# Redesigning a minibinder for a TIGR02391 family protein

The starting design is a 94-residue minibinder that lays its first, third and fourth helices across a mostly helical face of its target, a TIGR02391 family protein from Rhizobium radiobacter. All structures and binding outcomes here are a model's predictions, not measurements.

Target sequence: MKAVEVYVREAAGLNNGVLGIQLMTEAFKPVGGILTDETAEGSEKNARLQLFCGAFGSDKNPNSHRDVNMEDPIEAVEVILLANHLMKIVNARVAARNEAA

Starting design: HLSPSDRRLLRVLLRHVDQAFDDPGIRADFRRRIAAATTPADVRTVARDFVSAVEQDMVDLARSLRAAGAMSPEELRENLSAIRREANAVRNAL

Modelled complex:
Amino acid sequence: MKAVEVYVREAAGLNNGVLGIQLMTEAFKPVGGILTDETAEGSEKNARLQLFCGAFGSDKNPNSHRDVNMEDPIEAVEVILLANHLMKIVNARVAARNEAA
Amino acid sequence: HLSPSDRRLLRVLLRHVDQAFDDPGIRADFRRRIAAATTPADVRTVARDFVSAVEQDMVDLARSLRAAGAMSPEELRENLSAIRREANAVRNAL
Repeated sequence: MKAVEVYVREAAGLNNGVLGIQLMTEAFKPVGGILTDETAEGSEKNARLQLFCGAFGSDKNPNSHRDVNMEDPIEAVEVILLANHLMKIVNARVAARNEAA
Repeated sequence: HLSPSDRRLLRVLLRHVDQAFDDPGIRADFRRRIAAATTPADVRTVARDFVSAVEQDMVDLARSLRAAGAMSPEELRENLSAIRREANAVRNAL
């Protein structure tokens, strides 16, 4: 999940002082979020915000990899699949933003 | 004989094949291998290979973000290192 935090920070152009849930909120807030799909309905915007915040909220710590239960193989696989999915969302938002520019 | 845990792992992989990969050949290959897995060793092999393929996709995503100007060279290096570490940890858990 650290990889996703770096992804969001760089794609949103936020400084290194913005971390965790605060970072995800600034990037995806429904009004004015740098990575927010402004064409989506409000409930969809909020769901995406909750997806990114939820991915970091359960860890509550910049060392989120420390909180992953690597003794459970299924949880370990689901965590890397979640990270992959979130990275795809970020890449899609950057691509859409670049096309609009 | 597959344990309930092994069967659940296979279902997780199968559920994510289309989301994780765009290439129809990769999707078909993993679907075939998941369906053919009958031993715990088969499950671990396909699961580890699935994770390695996901790792490569994440590497490609990071390089694309860098090419789009949204990531510095130093941040790319750090991101790739984190991706490798996470993928290694997942494979070791299997």

Binder helix 1 rests on target I74, V77 and L81. Helix 3 covers target Y7, N84, M87 and K88, while helix 4 reaches the target's N-terminus and M70. Each step changes the best design so far, called the reference, and is compared with it.

## S5Y and R8V

In helix 1, S5 grazes target I74 and R8 rests against it. What do S5Y and R8V do?

Predicted binding holds steady, so neither is kept. Y5 hydrogen-bonds to target D72 and the I74 backbone, and V8 still meets target I74. The added contacts bring no evident benefit.

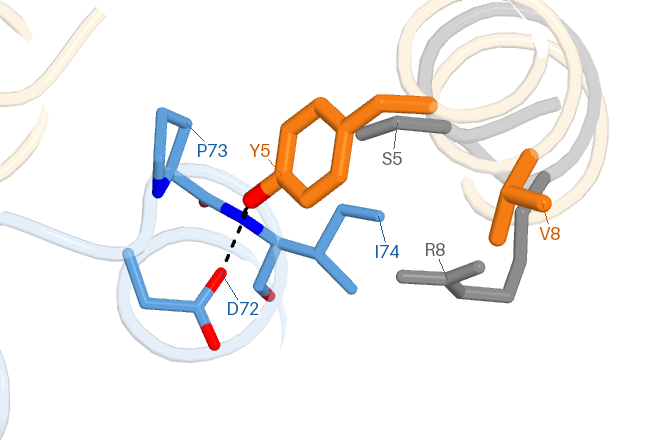
S5Y and R8V, with old side chains gray, new ones orange, and target D72, P73 and I74 blue. Each close-up shows one of several predicted models, with close polar atoms joined by dashes; some don't hold up in repeat predictions, and the text doesn't count them.

## A62I and V90P

The backbone of A62 in helix 3 hydrogen-bonds to target Y7, while V90 in helix 4 touches target M70, A76, V77 and I80. How do A62I and V90P fare?

The pair ranks level with the reference and is dropped. I62 lies against target Y7 and M87, while P90 retains only target A76 and V77. Gains and losses may cancel.

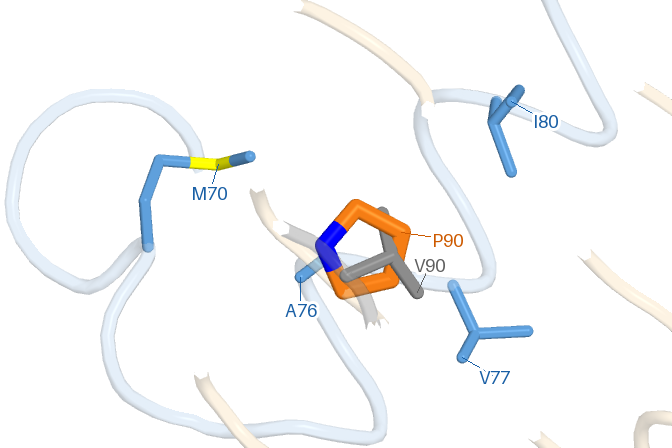
V90P with target M70, A76, V77 and I80.

## S5G and L94F

S5 brushes target I74, and the binder's terminal L94 skims target P73 and V77. Do S5G and L94F matter?

The predicted effect is neutral, and the reference stands. G5 has no lasting contact, while F94 settles onto target P73 and V77, perhaps too peripherally to count.

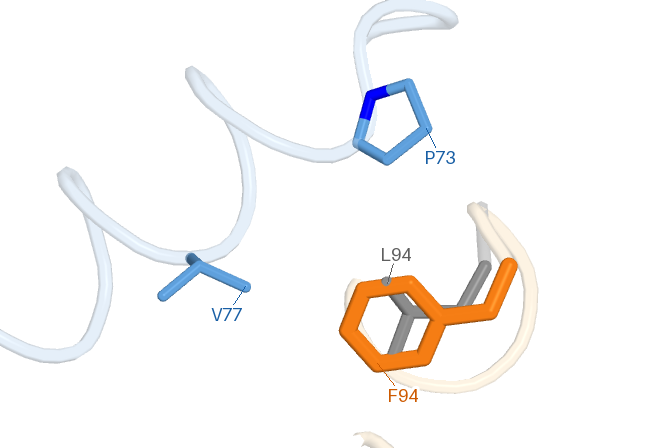
L94F with target P73 and V77.

## V46L and L65M

In helix 3, V46 makes no regular contact, whereas L65 meets target Y7, N91 and V94. What follows from V46L and L65M?

Binding is about as likely as before, by the model, and neither stays. L46 remains off the interface. M65 keeps leucine's partners and adds target A11 and V90, suggesting that another long hydrophobic side chain fits.

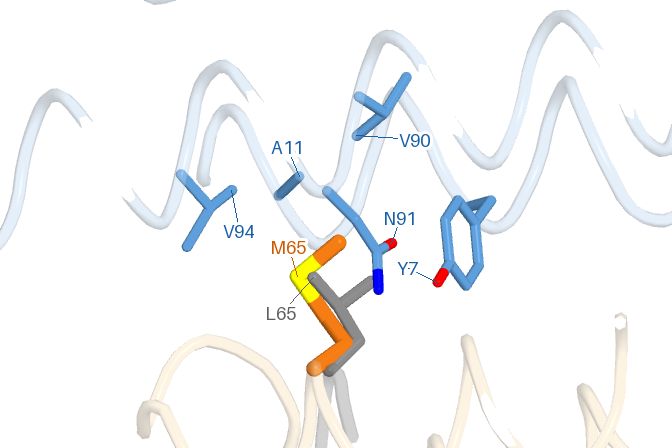
L65M with target Y7, A11, V90, N91 and V94.

## M71K

M71, in a binder loop, leans on target Y7. What happens with M71K?

This design is predicted to bind more tightly and becomes the reference. K71 touches target G13 instead. Some backbone hydrogen bonds disappear, but binder L61 now packs against target Y7, and binder L65 against target E10 and A11. Replacing methionine may let helix 3 seat better.

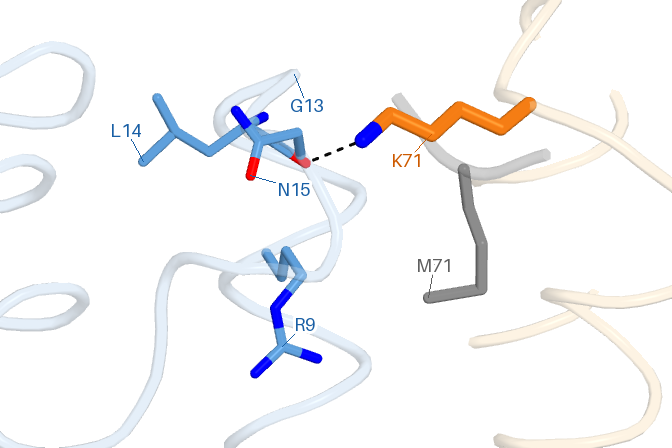
M71K, the old binder overlaid on the new pose, with target R9, G13, L14 and N15.

## R91L

R91 in helix 4 has no consistent target partner. Does R91L make a difference?

The ranking hardly moves, so arginine stays. Leucine finds no partner either, which probably explains the result.

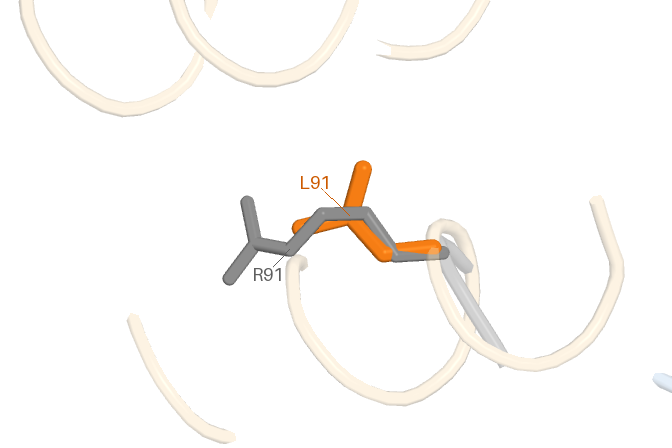
R91L, with no target residue near enough to show.

## L14E and A93L

L14 in helix 1 is off the interface, and A93 in helix 4 just reaches target M70, P73 and A76. What about L14E with A93L?

Predicted binding is essentially unchanged, and both are set aside. E14 makes no stable contact. L93 covers target M70 and P73 while binder L94 shifts from target P73 to V77, possibly an even trade.

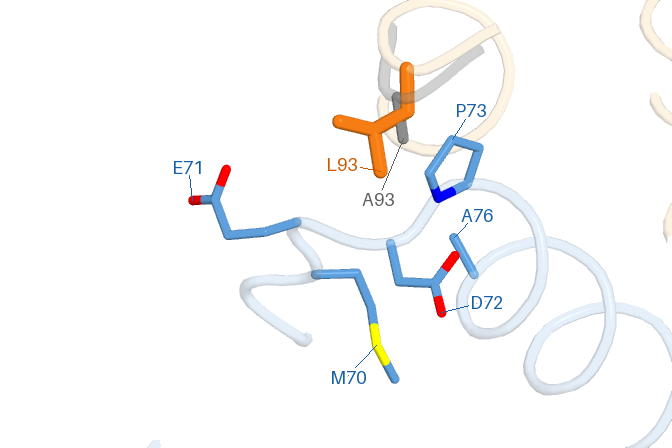
A93L with target M70, E71, D72, P73 and A76.

## F21L and L65S

Binder loop residue F21 grazes target K88, and L65 sits among target Y7, E10, A11 and V94. Where do F21L and L65S lead?

The design ranks lower and is discarded. L21 loses touch, and S65 keeps only target Y7. Small, polar serine probably leaves this patch underfilled, though F21L may contribute.

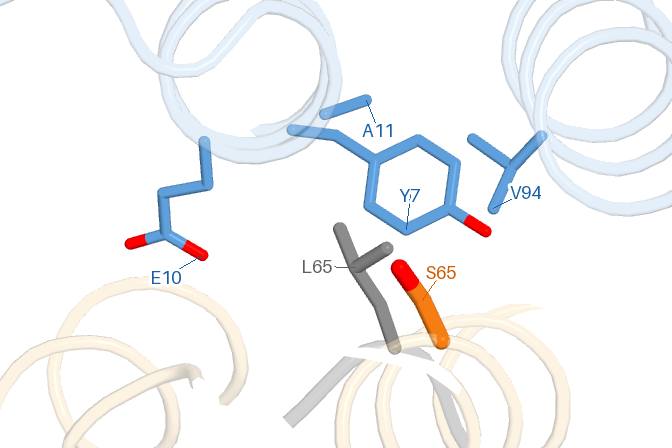
L65S with target Y7, E10, A11 and V94.

## R44Q

R44 in helix 3 does not reliably touch the target. Does removing its charge through R44Q register?

No real effect is predicted, and the reference remains. Glutamine also lies outside the interface, where this charge seems unimportant.

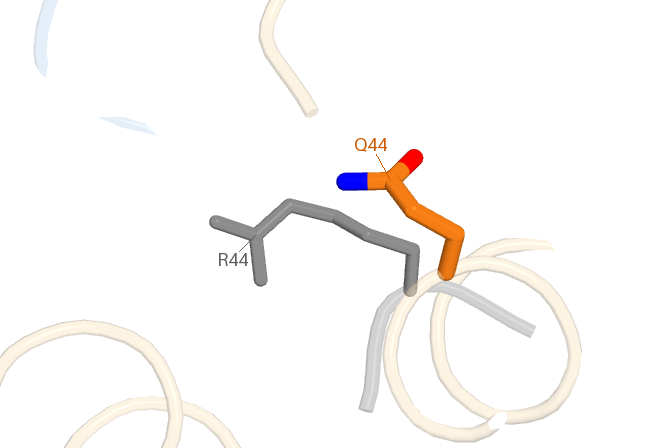
R44Q, with no target residue in drawing range.

## K71Y and V90L

K71 contacts target G13, and binder V90 rests on target A76, V77 and I80. How do K71Y and V90L compare?

By the model, this design is far less likely to bind, and it is dropped. It cannot be placed reliably on the target, so its contacts are unknown. Either bulkier side chain might crowd the interface.

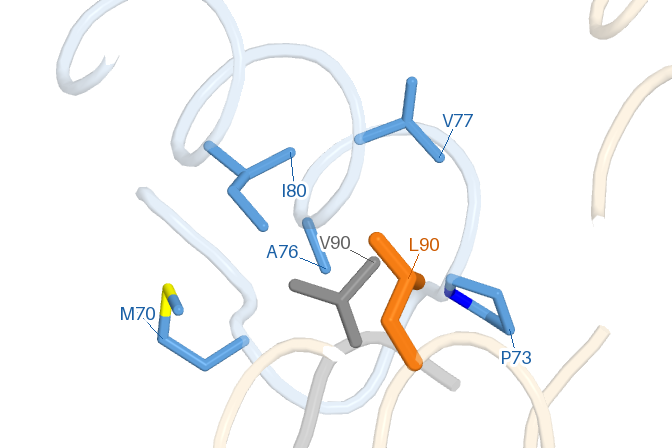
V90L with target M70, P73, A76, V77 and I80.

## M58V and E78M

M58 in helix 3 nestles among target I80, A83, N84 and M87. Binder E78 in helix 4 forms a salt bridge with target K2 and touches target V6. What comes of M58V and E78M?

The predicted effect is strongly negative, so neither is kept. V58 reaches only target N84, and M78 has no dependable contact. Short, branched valine probably cannot fill methionine's space, although the changes are not separated here.

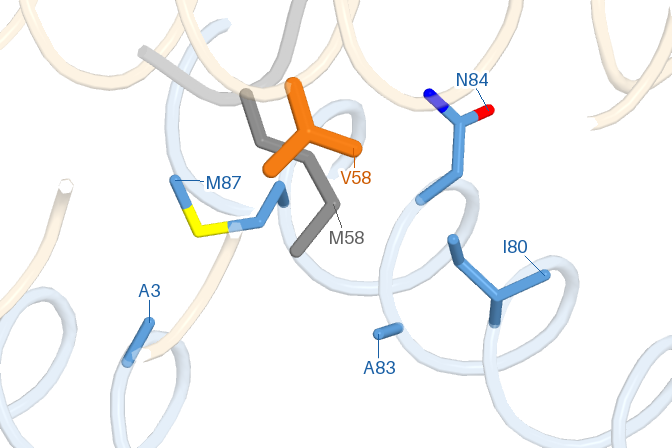
M58V with target A3, I80, A83, N84 and M87.

## H16I

H16 in helix 1 lies against target L81. How does H16I do?

The variant is predicted to bind more weakly, and histidine stays. I16 still meets target L81. Binder Q19 loses a backbone hydrogen bond to target K88, but other contacts appear, leaving the cause unclear.

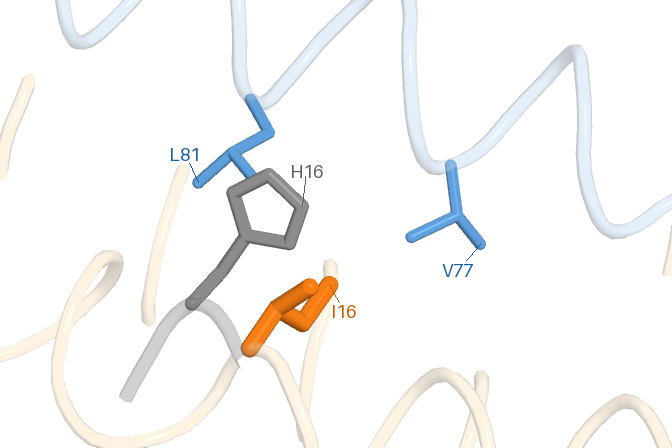
H16I with target V77 and L81.

## E78A and A93L

Binder E78 engages target K2 and V6, while A93 skims target M70, P73 and A76. What if E78A accompanies A93L?

The design ranks alongside the reference, which stays. A78 gives up the salt bridge, and L93 meets target M70, E71 and P73. Either the bridge is dispensable or leucine compensates.

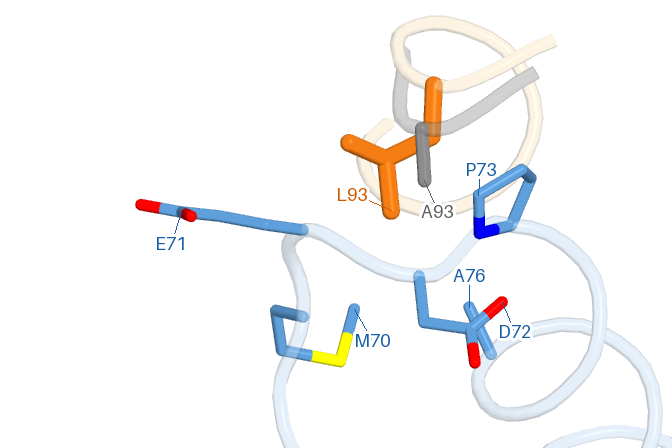
A93L with target M70, E71, D72, P73 and A76.

## A93L

With A93 lightly touching target M70, P73 and A76, what does A93L do alone?

Its predicted effect is negligible, and it is not adopted. L93 again covers target M70 and P73. Compensation in the previous step thus seems unlikely, pointing toward M58V as the larger problem in the M58V and E78M pair.

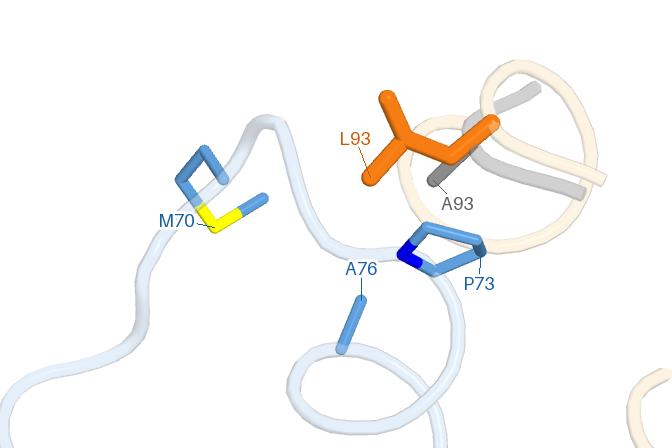
A93L with target M70, P73 and A76.

## P73E and E75G

In binder helix 4, P73 has no regular partner, and E75 sits near target E10, another negative charge. What do P73E and E75G bring?

The pair ranks higher and joins M71K in the reference. E73 stays off the interface, and G75 only brushes target V6 and E10. Binder K71 now meets target E10, and binder N79 regains its hydrogen bond to the target A3 backbone. Relief of charge repulsion is plausible, but neither change is tested alone.

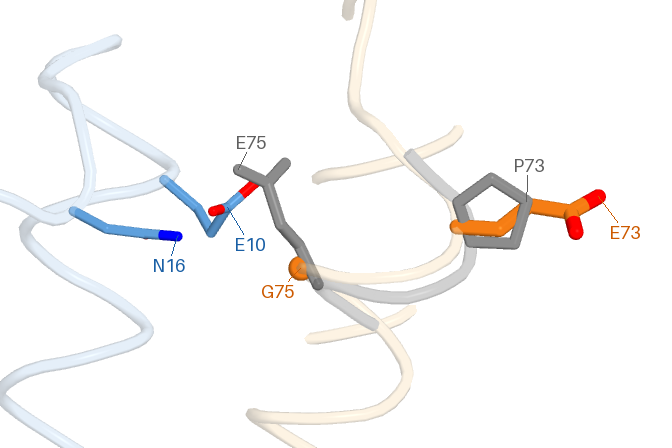
E75G and P73E with target E10 and N16.

## A93L alongside E73 and G75

Binder A93 now rests on target M70. Does A93L behave differently here?

Predicted binding is again about the same, so alanine remains. L93 takes target P73 as binder L94 moves to target V77, apparently just exchanging contacts.

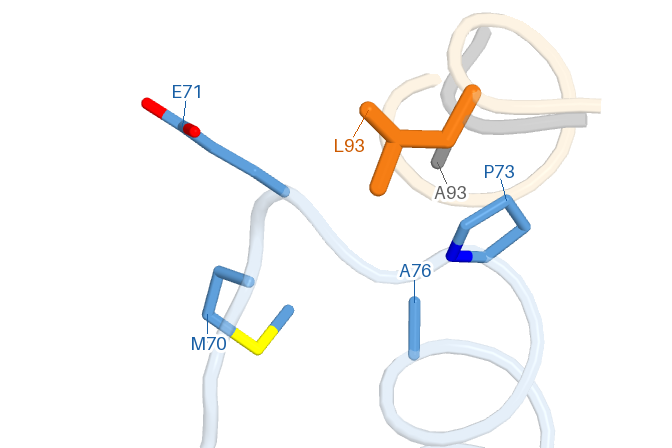
A93L with target M70, E71, P73 and A76.

## M71K, P73E and E75G together

The best design carries these three changes. It ranks far higher than the start, and its interface is predicted with confidence.

Final design: HLSPSDRRLLRVLLRHVDQAFDDPGIRADFRRRIAAATTPADVRTVARDFVSAVEQDMVDLARSLRAAGAKSEEGLRENLSAIRREANAVRNAL

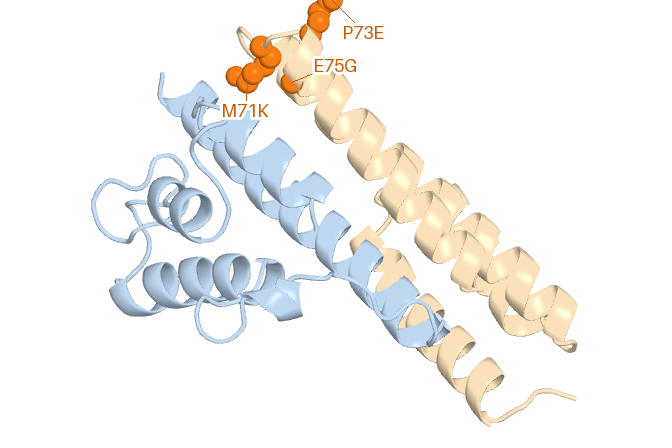
The final complex, target pale blue and binder pale orange, with changed side chains as orange spheres.

## What this target wants

The predictions favor long hydrophobic side chains on binder helix 3: methionine at 58 against target I80 and M87, and leucine or methionine at 65 against target Y7 and V94. Binder L61 packs between them, and binder D57 pairs with target N84 and K88, though neither is varied. On helix 1, histidine is preferred to isoleucine at 16.

Near target E10, the model favors lysine at binder position 71 and, probably, no negative charge at 75. Extra contacts at binder positions 5, 93 and 94 show no predicted gain. Shortening binder residues 58 or 65, or combining tyrosine at 71 with leucine at 90, looks best avoided, although each warning comes from paired changes.